An aspartate sat in a loop of the binding site, offering an acidic side chain near strands that carried two isoleucines and a leucine. That surface belonged to a DeoR family transcriptional regulator from Prevotella, and the binder set against it was a nanobody. All structures and binding effects described here were computed, and would need experiments to confirm them.

The target sequence was: MGNFNERQAQIIKLFADEPTAMVTIKDLEVKFGVSPTTAKSDIIGLLGENIVSEISLNKVKRAYIKGDGLDELLSKA

The starting nanobody was: QVQLQESGGGLVQPGGSLRLSCAASGFTFSKYNMYWVRQAPEKGLEWVSTILEYGDHAYYKDSVKGRFTVSRDNAKNTLYLQMNSLKPEDAAQYYCAKGRSPYRIGAYRGQGTQVTVSS

In silico complex, binder last:
């Protein structure tokens, strides 16, 4: 378990429970009731640990999917 | 020691099909998401598709969704891209790339294979 806040822990659980999920910053704003800036900050921390990966659906749309580091993180928990 | 070798590119007319292959070695292939990127002349690298490590799900750039299918055979350490209904905008050098890398954006990719779409 890394130094993750409560929202980040819930994002980790979301991908652990549904490995094929695809989420956007807007999805996280709605799920947690936070600003876009807060949601982006949470995701950046997870990107840095390879827990999630960013994909570019088009020039303006970004989404986040399960990253390569998730299974390793869960095996340590 | 990561080695990725793309093949299967070529010249095809608009509406045609190609199947790209990527042979992988030097790492445990089945532990990594794999992805396809492409580069057209005078353009940067463009993400095309990602497939999860177990092959259970795949994601596509909007402009190729419904036309391209990524797949993998973990027993053969091989990644594939089936490209149907090809358009001139798809012409590019195509590279396969390994996920879970300290250099995630294209640091581990092969030499590429050229796809040319012209009448």
């Amino acid at each position: 378990m890394g130094n993750f806040n409560e929202r980040q822990a819930q994002i980790i659980k979301l991908f652990a429970d549904e490995p094929t999920a695809m989420v956007t910053i807007k999805d996280l704003e709605v799920k947690f009731g936070v600003s876009p800036t807060t949601a982006k900050s949470d995701i950046i921390g997870l990107l840095g640990e390879n827990i999630v990966s960013e994909i570019s659906l088009n020039k303006v749309k970004r989404a986040y999917i399960k990253g390569d580091g998730l299974d390793e993180l869960l095996s340590k928990a | 020691q990561v080695q990725l070798q793309e093949s299967g590119g070529g010249l095809v007319q608009p509406g045609g099909s190609l199947r790209l292959s990527c042979a992988a070695s030097g790492f445990t292939f089945s532990k990594y998401n794999m992805y396809w990127v492409r580069q057209a002349p005078e353009k940067g690298l463009e993400w095309v598709s990602t497939i999860l490590e177990y092959g259970d799900h795949a994601y596509y750039k909007d402009s190729v969704k419904g036309r391209f299918t990524v797949s993998r055979d973990n027993a053969k350490n091989t990644l594939y891209l089936q490209m149907n209904s090809l358009k001139p905008e798809d012409a590019a050098q195509y590279y396969c790339a390994k996920g879970r890398s300290p250099y995630r954006i294209g640091a581990y990719r092969g030499q590429g294979t050229q796809v040319t779409v012209s009448s």

Residues were numbered sequentially along each chain, not by an antibody scheme. In the starting model, the nanobody's CDR1 loop met that aspartate, Asp68, while CDR2 reached target Thr20, Met22, Ile55 and Ile65. Framework residues Trp47 and Asp62 lay along the target strand from Ile55 to Asn58. Each candidate was compared with the parent sequence, meaning the best design up to that point.

The first candidate carried Ser101→Gly in CDR3, where the serine had no steady contact with the target. The edit was expected to reduce affinity. No reliable binding pose emerged, so contacts could not explain the result, although glycine may have made the loop too flexible.

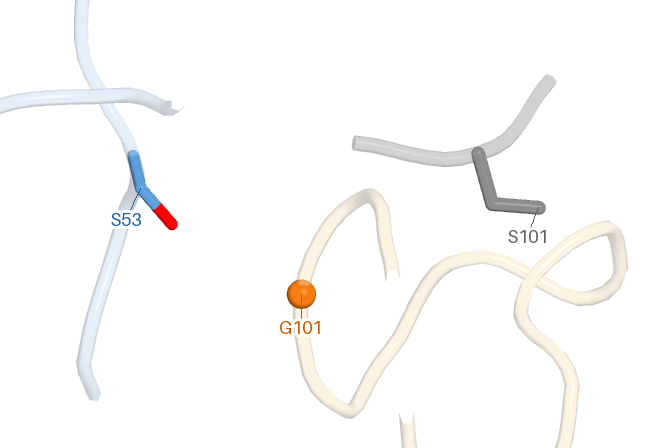
Ser101→Gly is overlaid on the parent pose near target Ser53, with the old residue gray, the new one orange and the target blue. Here and below, any dashes link polar atoms that lie close in one sampled model; the description keeps to bonds found in a majority of the models.

Asn33→Arg changed a CDR1 residue that hydrogen-bonded to the backbone of target Lys66, rested against Asp68 and bonded to that aspartate through its own backbone. This candidate was expected to be a much weaker binder, and it could not be placed with confidence. Arginine might seem a natural partner for an aspartate, but it was probably too long to keep asparagine's close hydrogen bonding.

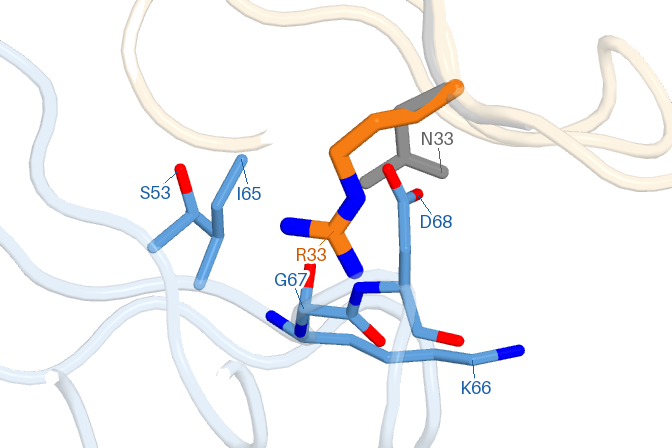
Asn33→Arg is overlaid on the parent pose among target Ser53, Ile65, Lys66, Gly67 and Asp68.

Next door, Tyr32→Asn replaced a ring that lay against target Asp68. Affinity was expected to fall. The model gave no dependable pose, and a plausible reading was that the small amide could not supply the ring's broad contact surface.

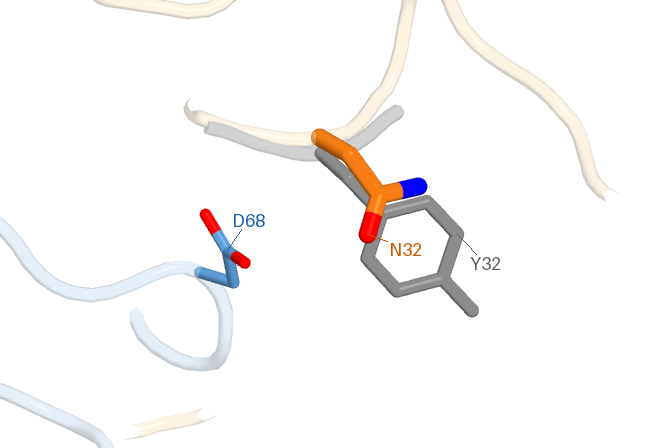
Tyr32→Asn is shown beside target Asp68.

In CDR2, Thr50→Phe altered a residue that touched target Ile65. The edit was expected to reduce affinity sharply, and it left the pose uncertain. Phenylalanine generally pairs well with isoleucine, so the likelier problem was a lack of room for the ring.

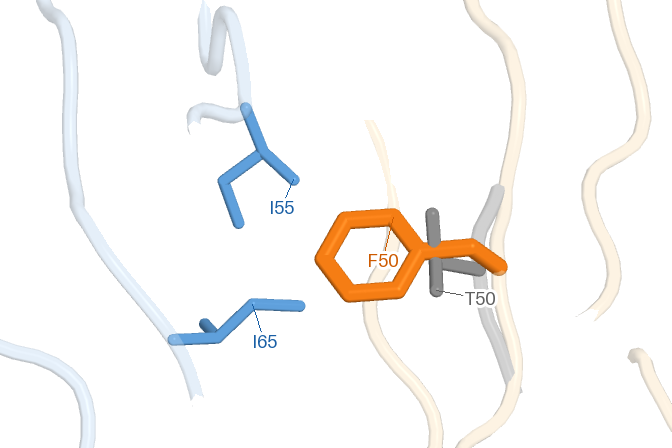
Thr50→Phe is overlaid on the parent pose with target Ile55 and Ile65.

Tyr59→His came next. This CDR2 tyrosine packed against target Met22, Ile55 and Ile65 and hydrogen-bonded to the backbone of Thr20. The candidate was expected to be a far weaker binder. No convincing complex formed in the model, perhaps because the shorter, more polar histidine could not both cover the hydrophobic patch and reach the backbone.

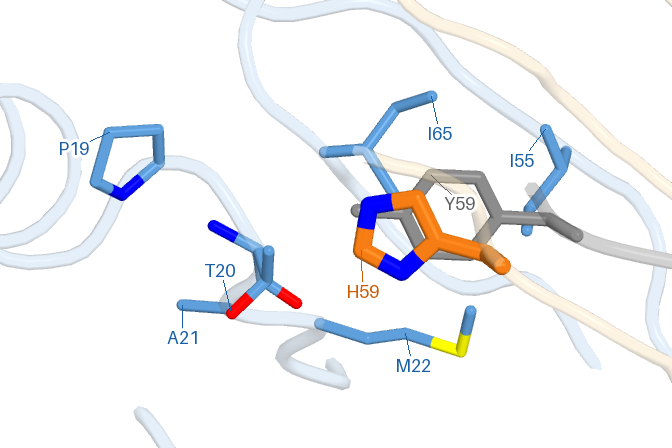
Tyr59→His is shown with target Pro19 through Met22, Ile55 and Ile65.

Ile105→Glu put a charge at a CDR3 position that made no lasting contact with the target. This edit was expected to enhance affinity. The glutamate found no steady partner either, so direct contacts did not account for the gain; an effect on loop conformation or overall charge was possible. Glu105 was carried forward in the parent sequence.

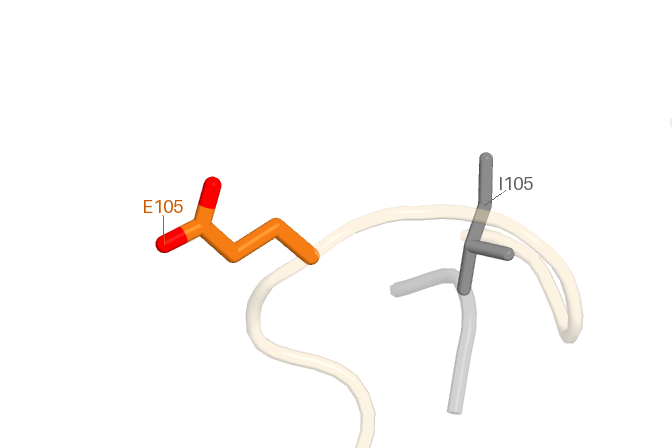
Ile105→Glu is shown with the earlier binder overlaid on the new pose and no target residue near enough to draw.

On that background, Asn33→Lys replaced the asparagine that bonded to target Lys66 and Asp68. The result was expected to be a weaker binder. The nanobody adopted a different pose, in which the lysine hydrogen-bonded to target Ser53. A long, flexible amine apparently could not stand in for the short amide in the original arrangement.

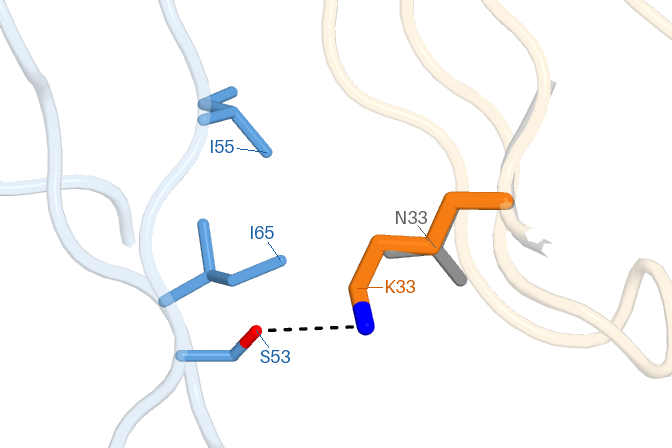
Asn33→Lys is shown with target Ser53, Ile55 and Ile65, the earlier binder overlaid on the new pose.

Tyr59→Arg exchanged the ring that linked the target's Thr20 backbone with Met22, Ile55 and Ile65. A large loss of affinity was expected, and no trustworthy pose was found. Arginine had length and hydrogen-bond donors to offer, but its charged tip was probably ill suited to those nonpolar side chains.

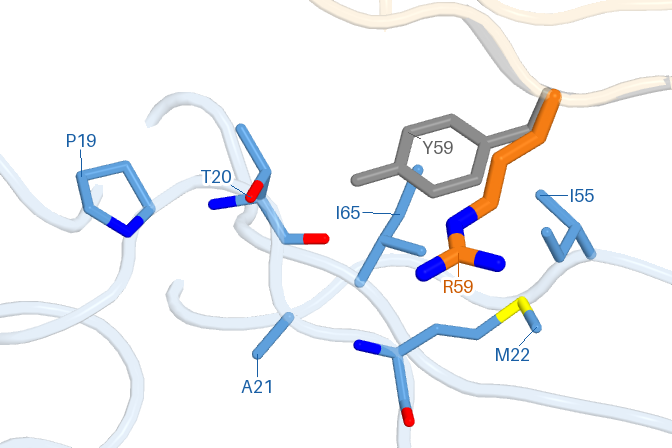
Tyr59→Arg is overlaid on the parent pose with target Pro19 through Met22, Ile55 and Ile65.

Glu53→Ala removed a CDR2 carboxylate that formed a salt bridge with target Lys66 and also sat close to the like charge of target Asp71. This candidate was expected to be a stronger binder. Alanine made no steady contact itself, but binder Tyr54 now settled against Pro19 and Thr20, and binder Tyr35 against Ile55. Meanwhile the binder's Trp47, Thr50 and Tyr59 lost their packing with Ser56, Ile65 and Ile55, respectively. Relief from repulsion, together with the repacking, may have outweighed the salt bridge. Ala53 joined Glu105 in the parent sequence.

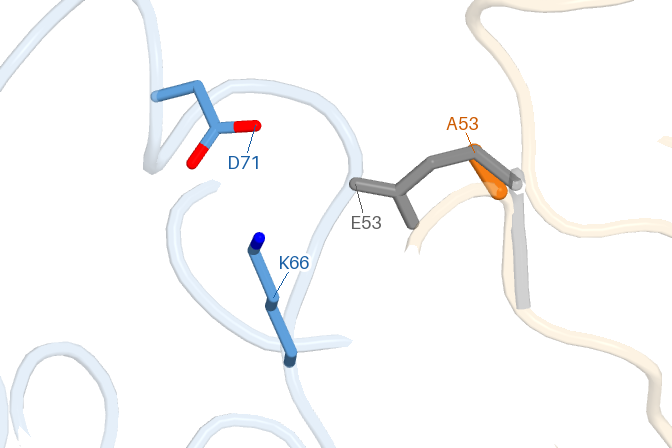
Glu53→Ala is shown with target Lys66 and Asp71.

Tyr54→Val then changed the CDR2 ring lying on target Pro19 and Thr20. The edit was expected to reduce affinity greatly. Valine held no steady contact, and a new hydrogen bond from binder Arg100 to the backbone of target Leu47 did not compensate. Aromatic rings often stack well on proline, and valine was probably too short to reach it.

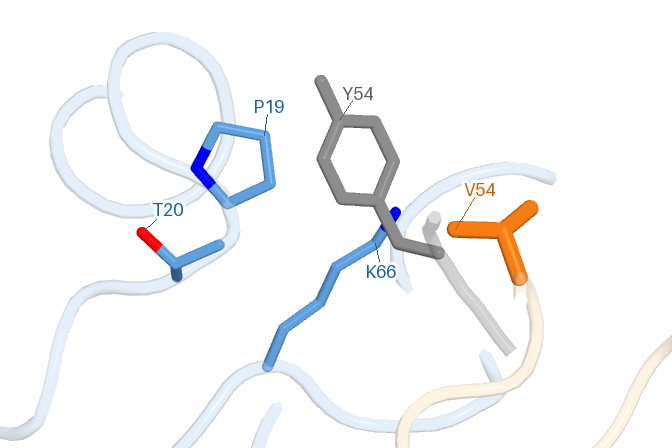
Tyr54→Val is shown with target Pro19, Thr20 and Lys66.

Thr50→Phe returned in a setting where the threonine only grazed target Ile55 and Ile65. Once again the candidate was expected to be a much weaker binder, with no reliable pose. Light contact, it seemed, did not mean there was space for a bulky ring.

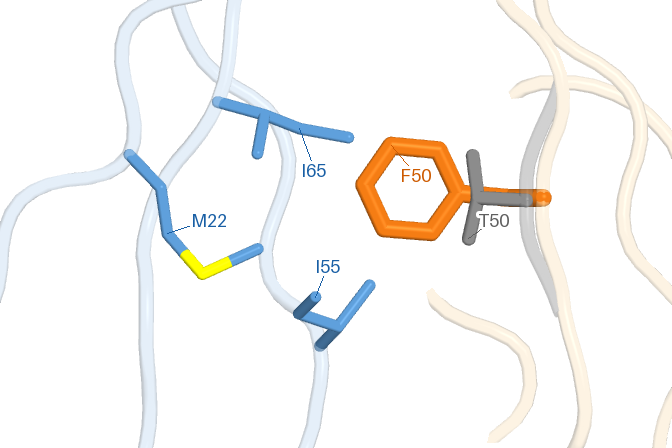
Thr50→Phe is overlaid on the parent pose with target Met22, Ile55 and Ile65.

Tyr35→Arg replaced a CDR1 residue that hydrogen-bonded to target Ser53 and leaned on Ile55. Affinity was expected to drop steeply. The arginine had no stable partner and the pose shifted. Binder Arg100 lost its bond to the backbone of target Gly48, while binder Tyr103 lost both its packing on Ile55 and its bond to the Ser56 backbone. The tyrosine at position 35 may therefore have helped to seat CDR3 as well.

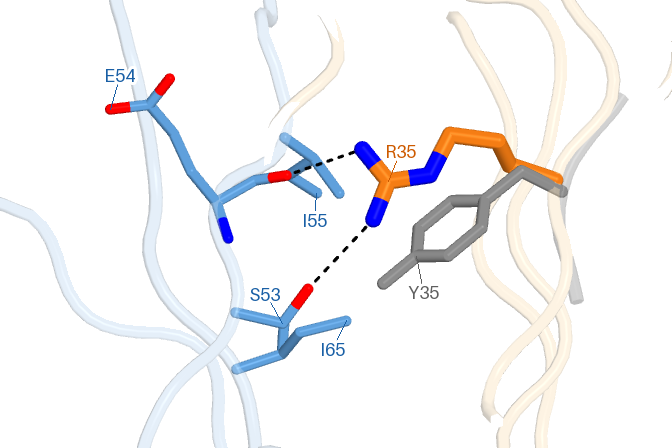
Tyr35→Arg is shown with target Ser53, Glu54, Ile55 and Ile65.

Asn33→Arg was also repeated, with the asparagine still bonded to target Lys66 and Asp68. It was expected to reduce affinity severely here too. The pose remained unresolved, suggesting that the edits at positions 53 and 105 had made arginine no easier to accommodate.

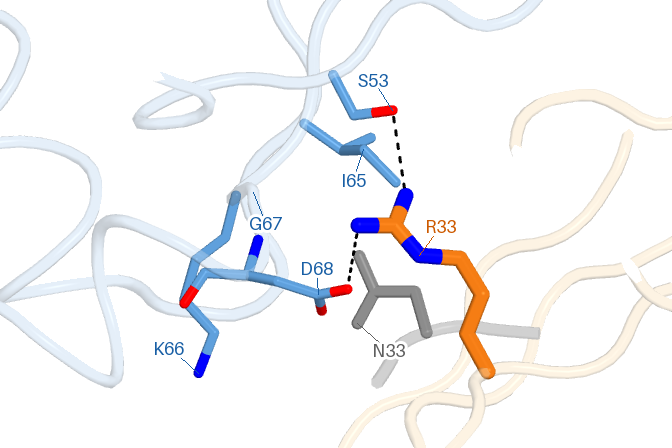
Asn33→Arg is shown with target Ser53 and Ile65 through Asp68.

Asn33→Gln lengthened that same partner of Lys66 and Asp68 by one methylene while keeping its amide. This candidate was expected to be a far weaker binder. The pose shifted, leaving glutamine merely brushing target Ser53 and Glu54. Binder His57 gained packing on Pro19, and Tyr59 on Thr20 and Ile55, but the binder's Tyr32 came off Asp68, Tyr54 came off Pro19, and Tyr35 lost its bond to Ser53. Taken with arginine and lysine, this pointed to length as the shared problem.

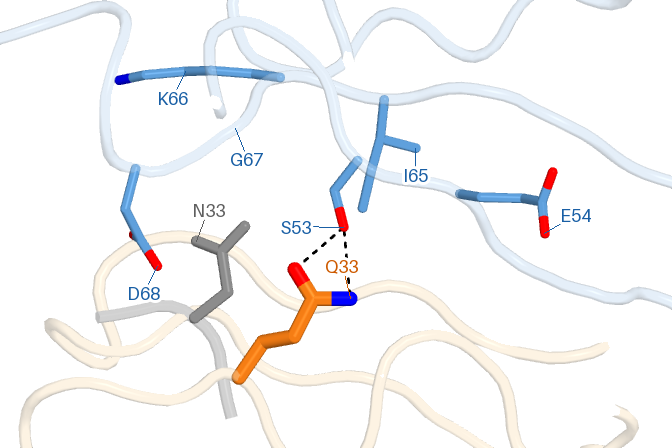
Asn33→Gln is shown with target Ser53, Glu54 and Ile65 through Asp68.

Tyr54→Thr put a small polar residue in place of the ring against target Pro19 and Thr20. The edit was expected to reduce affinity. Threonine made no steady contact, and binder Arg100 and Tyr103 lost their contacts with target Gly48, Ile55 and Ser56. As with valine, the missing ring was the likely cause, though the contacts did not explain why threonine cost less.

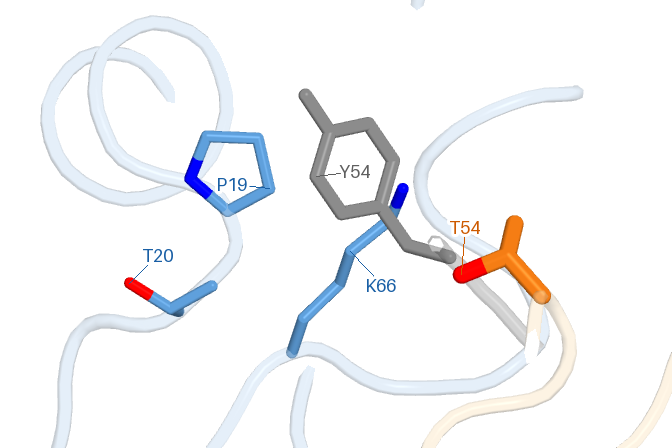
Tyr54→Thr is shown with target Pro19, Thr20 and Lys66.

Pro102→Glu changed a CDR3 proline that only skimmed target Glu54. The candidate was expected to be a stronger binder. Glutamate likewise made only glancing contact with Glu54, but elsewhere the binder's Asn33, Trp47 and Thr50 regained packing on Asp68, Ser56 and Ile65, respectively. Binder Tyr35 lost its packing on Ile55, and Arg100 its contacts with target Leu47 and Gly48. Releasing proline's backbone constraint may have let the interface settle differently, and the edit was kept.

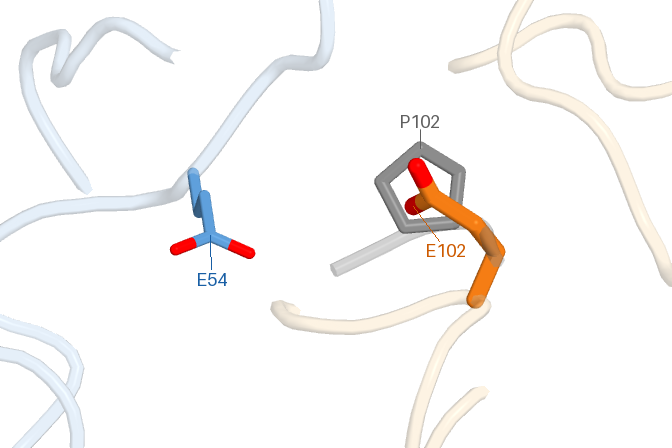
Pro102→Glu is shown beside target Glu54.

The best design overall thus carried Glu53→Ala/Pro102→Glu/Ile105→Glu. It was expected to be a much stronger binder than the start, and its interface was modelled with confidence.

Its sequence was: QVQLQESGGGLVQPGGSLRLSCAASGFTFSKYNMYWVRQAPEKGLEWVSTILAYGDHAYYKDSVKGRFTVSRDNAKNTLYLQMNSLKPEDAAQYYCAKGRSEYREGAYRGQGTQVTVSS

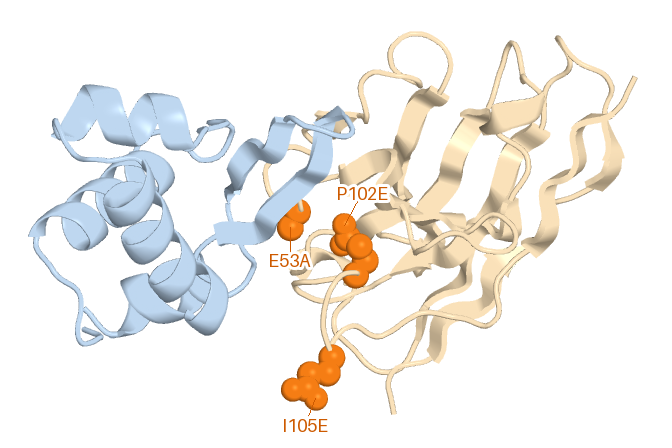
The final complex is shown with the target pale blue, the binder pale orange and the side chains that differ from the start as orange spheres.

What did this target want from a binder? The predictions favored a short amide at binder position 33, bonded to the Lys66 backbone beside Asp68, and a set of tyrosines: Tyr32 against Asp68, Tyr35 bonded to Ser53, Tyr54 on Pro19 and Thr20, and Tyr59 joining the Thr20 backbone to the hydrophobic patch of Met22, Ile55 and Ile65. A compact threonine suited binder position 50, next to Ile65. The binder's Trp47 and Asp62 held the strand around Leu57, its Leu52 and His57 touched Thr20, and its Arg100 met Asn50, although none of these was varied.

The predictions also favored alanine over glutamate at binder position 53, near target Asp71, and glutamate at CDR3 positions 102 and 105, where any benefit seemed indirect. They argued against longer side chains at position 33, a bulky ring at 50, glycine at 101, and trading the interface tyrosines for smaller or positively charged residues.